# Editing a minibinder against a MarR family regulator

The target is a DNA-binding MarR family transcriptional regulator.

Target sequence: MKAASRQVQFDELIHAPIRLRICASLAPLQWAEFAQLRDALEVADSVLSKHLKQLSEAGYVEVERFSKGGRSHVRVALTRNGRKAYIGHVAALRAMTDETT

Starting binder sequence: SNYLSEEEYLSFFEGDDAIIVNILVASLVFALAEGDEEKAKRAMRKLKKIGEKYGKEQAIIDFTMFKMLILGMEPDEKVIKRIRDLMN

Folding the sequences together gives this model.
């Protein structure tokens, strides 16, 4: 275990443009609805679904169905591992922009 | 001068508005980084409506700049001016 350093780790799965945007959108939230993400990201349902599936298969997000007002909705949250991976990836990006210090 | 945490910025807003503000701020940051002026204007238009509802237009500007810093996209003076111009 690397106790003294930040967990700086470039993550290729997260670095894809849409997946980075999904993670940044979820990072400070407990969850967001699928429709909220889709509409704000301006992507098709199938495109968002595909990227969430890739993140879920890596253990980075949870996708949960729930009922609201008698209708089925889908909500998405970063898992603890997804949050750690995102933070490590962001730290790697910041280190790349800060090389001259 | 000092930025709040992301959670503290979002605490200014209630319910779904807080969720929507965060997602739109992220969308705005990426649109600015990509030079996608139309996406930036659309995101900011929606953010302005929520900002006016809560009297928190400046908080949205500050949160946008903080989100850029978090993502390693340190804004220069031109980008900061652009964010402020879009809110006006």
């Amino acid at each position: 275990m690397k106790a003294a350093s930040r967990q700086v780790q470039f993550d290729e799965l997260i670095h894809a443009p849409i997946r980075l945007r999904i993670c940044a959108s979820l990072a400070p939230l407990q969850w967001a609805e699928f429709a909220q993400l889709r509409d704000a990201l301006e992507v098709a349902d199938s495109v968002l679904s595909k990227h969430l599936k890739q993140l879920s298969e890596a253990g980075y997000v949870e996708v949960e169905r729930f009922s609201k007002g008698g209708r089925s909705h889908v909500r998405v949250a970063l898992t603890r591992n997804g949050r750690k991976a995102y933070i490590g990836h962001v730290a790697a990006l910041r280190a790349m922009t800060d090389e001259t210090t | 001068s000092n930025y709040l945490s992301e959670e503290e910025y979002l605490s200014f807003f209630e319910g779904d508005d807080a969720i929507i503000v965060n997602i739109l701020v992220a969308s705005l940051v990426f649109a600015l980084a990509e030079g996608d002026e139309e996406k930036a204007k659309r995101a900011m238009r929606k953010l302005k409506k929520i900002g006016e509802k809560y009297g928190k237009e400046q908080a949205i500007i500050d949160f946008t700049m903080f989100k850029m810093l978090i993502l390693g996209m340190e804004p220069d003076e031109k980008v900061i001016k652009r964010i402020r111009d879009l809110m006006n």

All structures and binding outcomes here are computed predictions, not laboratory measurements.

## Tryptophan in place of Phe30, glutamine in place of Leu69

The binder's Phe30, in helix 2, rests against target Leu20, Arg21 and Ala24, while its Leu69, in helix 4, grazes target Arg94. How do a larger ring and a polar amide compare?

Prediction: Computed binding goes down, so the starting design remains the current lead. Trp30 loses target Ala24, and Gln69 makes a backbone hydrogen bond to target Arg94. The bigger ring may fit poorly, but either edit could be responsible.

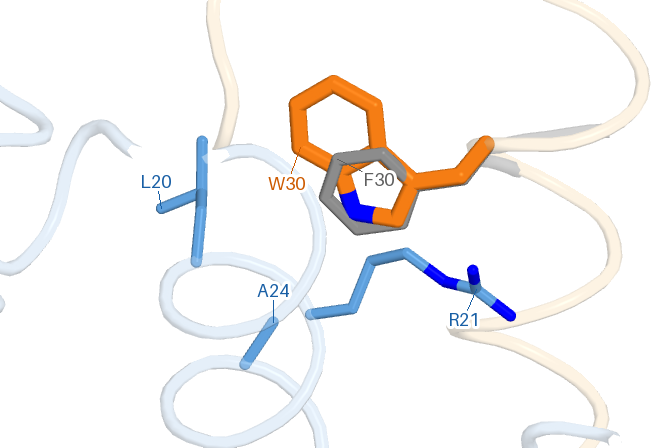
Tryptophan (orange) in place of Phe30 (gray), with target Leu20, Arg21 and Ala24 (blue). These views use one predicted model apiece and draw its polar contacts as dashes; only those that persist from model to model count as bonds in the text.

## Leucine in place of Glu7, lysine in place of Glu74

The binder's Glu7, in helix 1, brushes target Pro28, and its loop residue Glu74 has no lasting contact. What follows from replacing both acids?

Prediction: The modelled interaction gets stronger, and both edits are carried forward. Leu7 lies against target Pro28, while Lys74 finds no steady partner. Nonpolar packing or the altered charge could contribute.

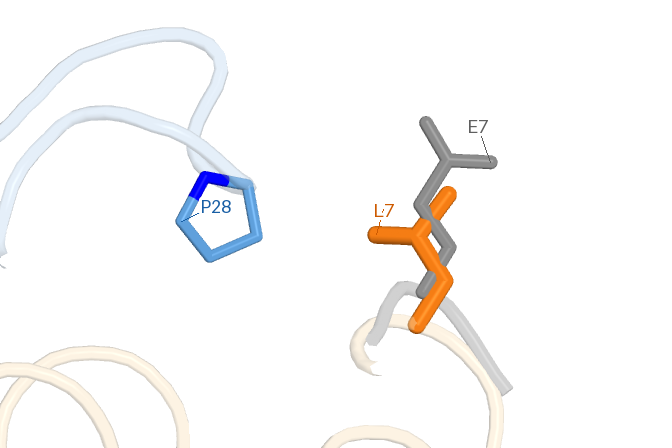
Leucine in place of Glu7, with target Pro28.

## Valine in place of Ile23

Binder Ile23, in helix 2, nestles among target Ser25, Gln36, Leu37 and Ala40. Does one carbon fewer matter?

Prediction: Predicted affinity decreases sharply. Val23 no longer reaches target Gln36, and binder Leu71 loses target Tyr86. Valine probably underfills the site.

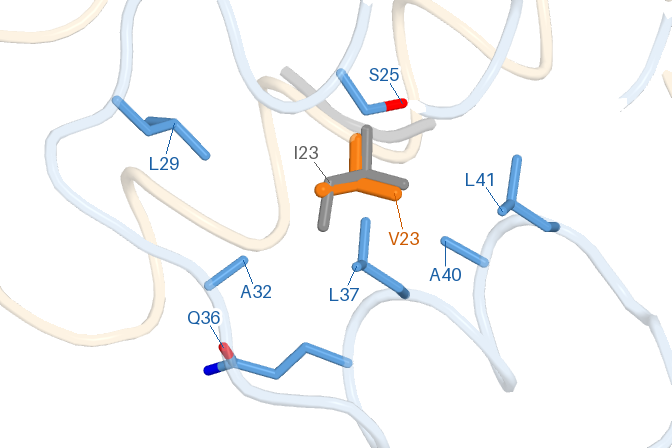
Valine in place of Ile23, with target Ser25, Gln36, Leu37 and Ala40.

## Phenylalanine in place of Ile23, methionine in place of Arg42

Binder Ile23 occupies that same site, while binder Arg42, in helix 3, forms a salt bridge with target Glu42. How do an aromatic ring and an uncharged chain fare?

Prediction: The modelled interaction gets much weaker. Phe23 adds target Leu29 and Ala32, but Met42 has no stable contact. Binder Lys39 now pairs with target Glu42, and some packing on target Pro28 and Ala40 disappears. The ring may shift the binder, though its effect cannot be separated from losing arginine.

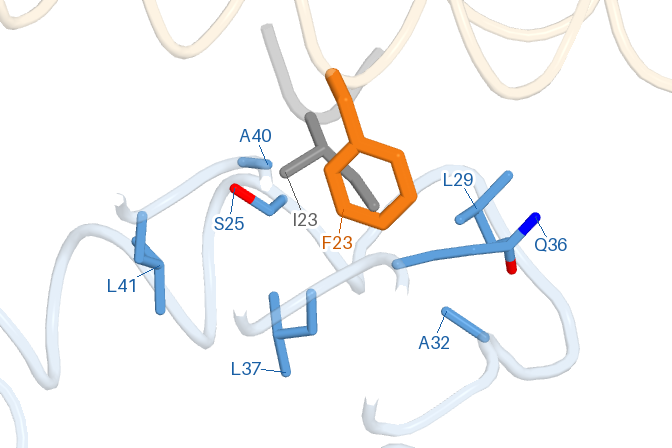
Phenylalanine in place of Ile23, with target Leu29, Ala32, Gln36 and Leu37.

## Alanine in place of Arg42

What happens when binder Arg42, the partner of target Glu42, is shortened to alanine with no other edit?

Prediction: Computed binding goes down steeply. The salt bridge vanishes, as does binder Leu71's contact with target Tyr86. The charge pair likely helps hold the binder in position.

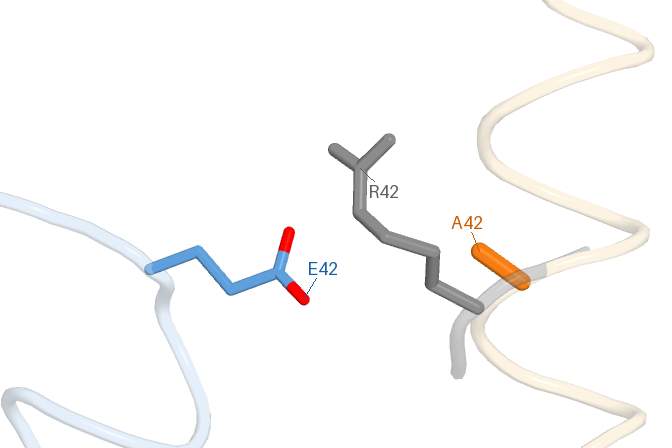
Alanine in place of Arg42, with target Glu42.

## Lysine in place of Ile70

Binder Ile70, in helix 4, makes a backbone hydrogen bond to target Arg94. What does a positive side chain do here?

Prediction: This edit is predicted to destabilize the complex greatly. Lys70 only skims target Val90 and Arg94, the hydrogen bond is gone, and binder Leu71 loses target Tyr86. Repulsion from the arginine is a plausible cause.

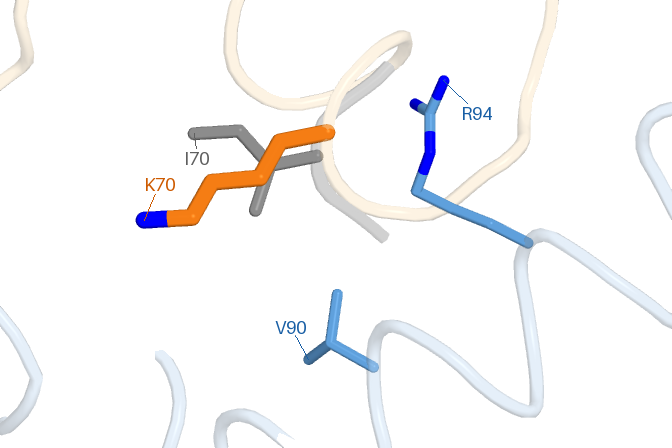
Lysine in place of Ile70, with target Val90 and Arg94.

## Threonine in place of Ser27

Binder Ser27, in helix 2, hydrogen-bonds to the backbone of target Ala40. What comes of keeping the hydroxyl and adding a methyl group?

Prediction: Predicted affinity increases greatly, and this variant becomes the current lead. Thr27 makes the same hydrogen bond, so the contacts do not explain the gain. The methyl may fill space or steady the hydroxyl.

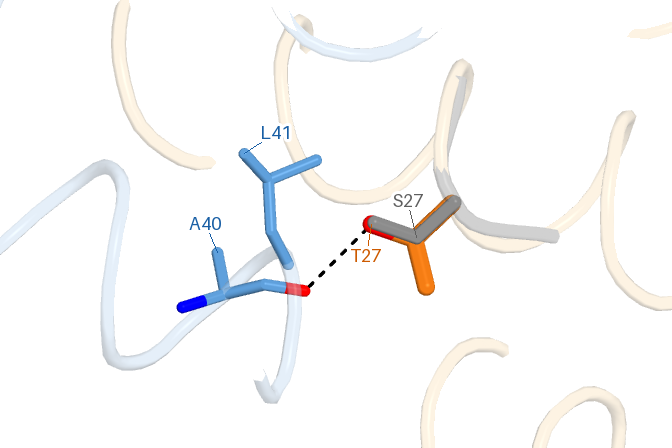
Threonine in place of Ser27, with target Ala40 and Leu41.

## Tyrosine in place of Ile70

Binder Ile70 still bonds through the backbone to target Arg94. How does a large, uncharged ring compare?

Prediction: Computed binding is essentially unchanged, and Ile70 stays. Tyr70 keeps the bond and lies against target Tyr86, Val90 and Arg94. Binder Leu71 gains target Val90, but binder Leu7 leaves target Pro28, so gains and losses may cancel.

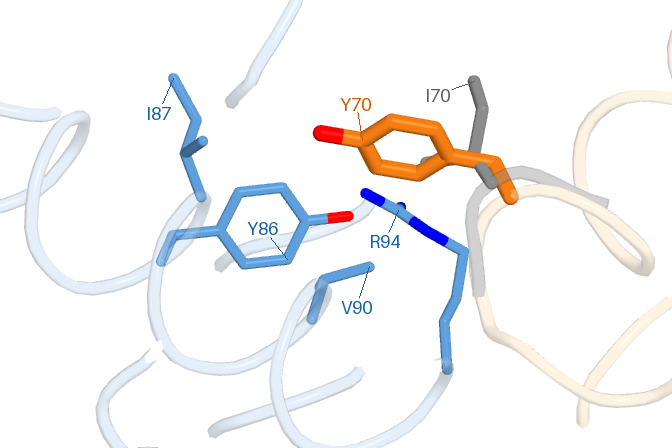
Tyrosine in place of Ile70, with target Tyr86, Val90 and Arg94.

## Tyrosine in place of Asn22

Binder Asn22, in helix 2, hydrogen-bonds to the backbone of target Ser25 and touches target Pro28 and Leu29. What is the effect of an aromatic ring here?

Prediction: The modelled interaction gets far weaker. The binder cannot be placed reliably, leaving its new contacts unknown. Tyrosine is probably too bulky to reproduce the small amide's hydrogen bond.

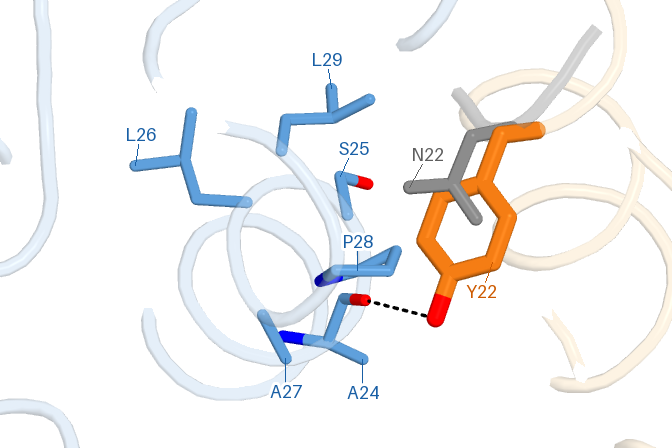
Tyrosine in place of Asn22, with target Ser25, Pro28 and Leu29.

## Glycine in place of Leu71

In the current lead, Leu71 of helix 4 makes glancing contact with target Ala24, Tyr86, Val90, Leu93 and Arg94. What if its side chain is removed?

Prediction: Predicted affinity decreases markedly, and no dependable binding arrangement emerges. The light contacts may matter collectively, or flexible glycine may loosen the helix.

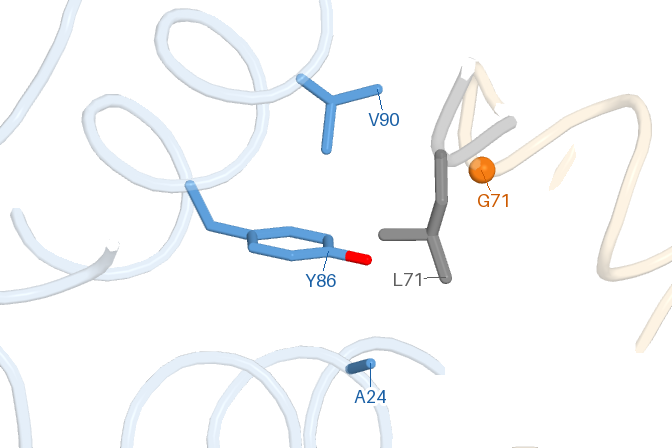
Glycine in place of Leu71, with target Ala24, Tyr86 and Val90.

## Valine in place of Ile23, alongside Thr27

Binder Ile23 now touches target Leu41 as well as Ser25, Gln36, Leu37 and Ala40. How does valine fare in this setting?

Prediction: Computed binding again goes down sharply. Val23 keeps the other contacts but misses target Gln36, reinforcing the inference that isoleucine's extra reach matters.

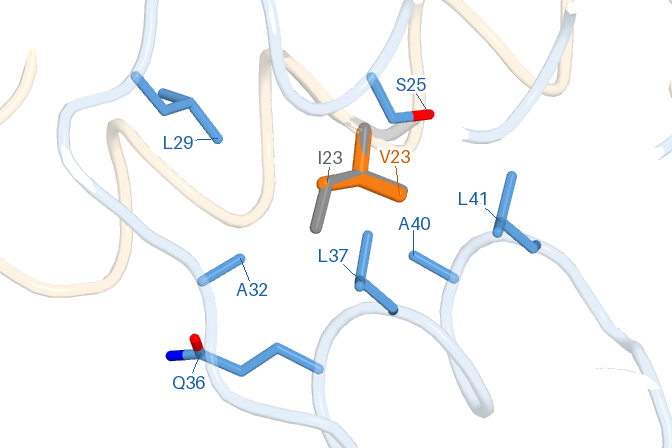
Valine in place of Ile23, with target Gln36, Leu37, Ala40 and Leu41.

## Tryptophan in place of both Leu10 and Asn22

Binder Leu10, in helix 1, leans on target Pro28. Binder Asn22 meets target Pro28, Leu29 and the Ser25 backbone. What do two large rings do?

Prediction: The pair is predicted to destabilize the complex severely, leaving the binder's placement uncertain. Crowding around target Pro28 would fit the earlier tyrosine result at binder position 22, but neither tryptophan is tested alone.

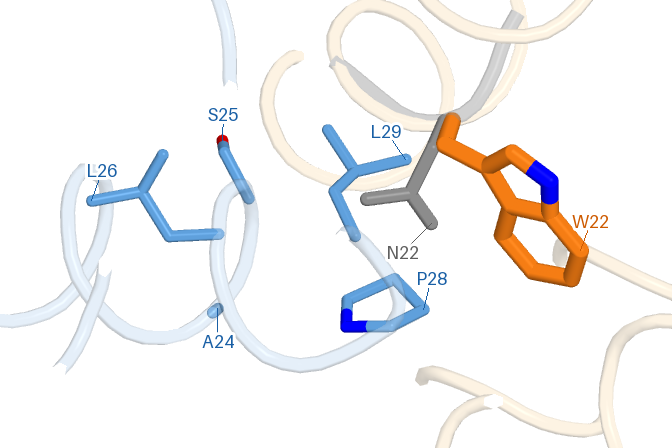
Tryptophan in place of Asn22, with target Ser25, Pro28 and Leu29.

## Phenylalanine in place of Leu24

Binder Leu24, in helix 2, sits against target Ala40. How does a larger hydrophobic residue compare?

Prediction: The modelled interaction gets much weaker. Phe24 still meets target Ala40, but binder Ile23 loses target Leu37 and Leu41, and binder Asp16 loses its hydrogen bond to target Gln36. The ring may push helix 2 out of position.

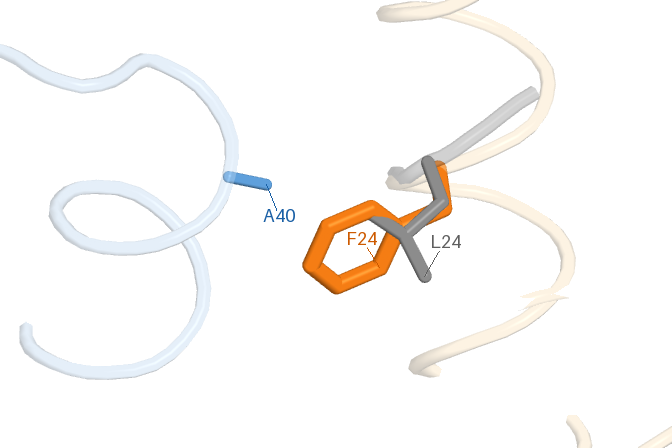
Phenylalanine in place of Leu24, with target Ala40.

## Valine in place of Ala26

Binder Ala26, in helix 2, lightly touches target Ala24 and Ser25. What do two more carbons change?

Prediction: Computed binding goes up, and Val26 joins the current lead. It packs against target Arg21 and Ala24, although binder Lys67 loses its hydrogen bond to the target's Ala24 backbone. Closer packing seems to outweigh that loss.

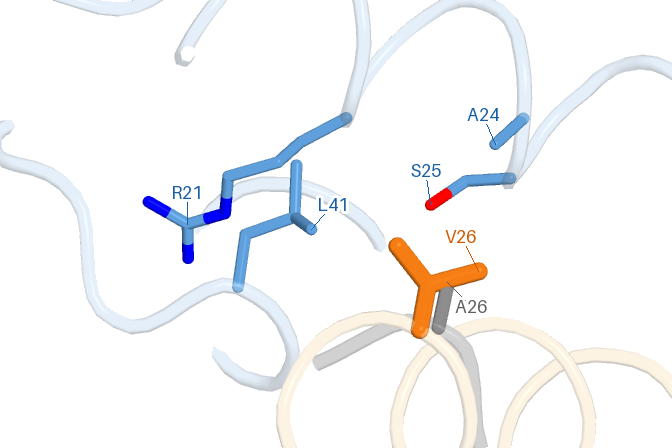
Valine in place of Ala26, with target Arg21, Ala24 and Ser25.

## Alanine in place of Lys74

The binder's loop residue Lys74 now rests on target Thr97 and forms a salt bridge with target Asp98. What follows from trimming it?

Prediction: Predicted affinity holds about level, and Lys74 is retained. Ala74 has no persistent contact, suggesting that this salt bridge contributes little, perhaps because the loop is mobile.

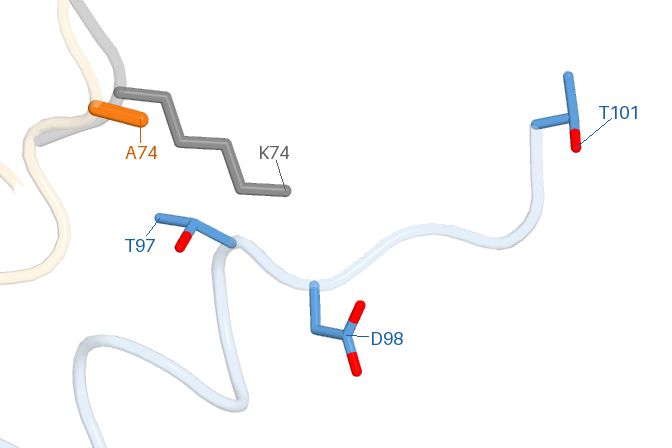
Alanine in place of Lys74, with target Thr97, Asp98 and Thr101.

## Glutamate in place of Leu7

Binder Leu7 lies against target Pro28. What happens when the starting glutamate returns?

Prediction: The modelled interaction stays about as strong, and Leu7 is kept. Glu7 makes no steady contact, so this packing appears dispensable in the current lead.

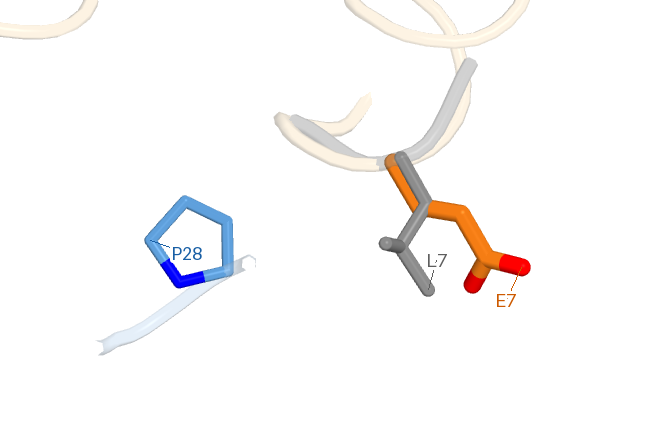
Glutamate in place of Leu7, with target Pro28.

## The final design

The best design by predicted binding is the variant that introduces Val26. It also carries Leu7, Thr27 and Lys74, has a confidently modelled interface, and is predicted to bind far more strongly than the start.

Final sequence: SNYLSELEYLSFFEGDDAIIVNILVVTLVFALAEGDEEKAKRAMRKLKKIGEKYGKEQAIIDFTMFKMLILGMKPDEKVIKRIRDLMN

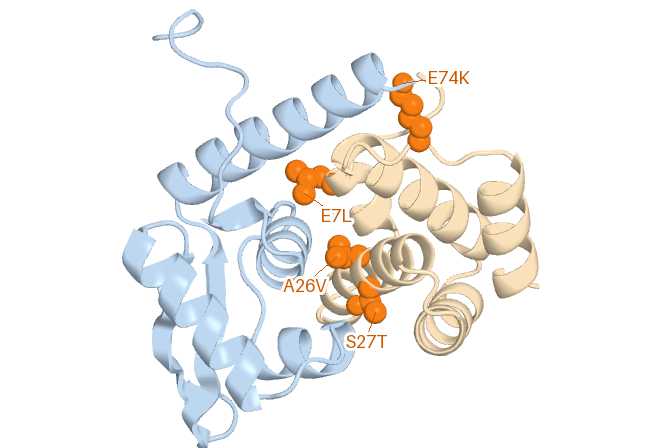
The final complex, with the target pale blue, the binder pale orange and the side chains that differ from the start as orange spheres.

## What this target wants from a binder

The predictions favor a closely fitted binder helix 2. It carries a small amide, Asn22, for the target's Ser25 backbone, and a branched hydrophobe, Ile23, long enough to reach target Gln36. Binder Val26 adds compact packing against target Arg21 and Ala24, and binder Thr27 offers a hydroxyl to the target's Ala40 backbone. Leucine is preferred at binder position 24 and, less certainly, phenylalanine at 30.

Elsewhere on the binder, they favor positive Arg42 opposite target Glu42, leucine at 71, and uncharged isoleucine or tyrosine at 70. Positions 7 and 74 appear more tolerant.

They disfavor aromatic bulk at binder positions 22 and 24, and possibly 23, along with valine at 23, alanine at 42, lysine at 70 and glycine at 71. On helix 2, small additions do more for predicted affinity than large rings.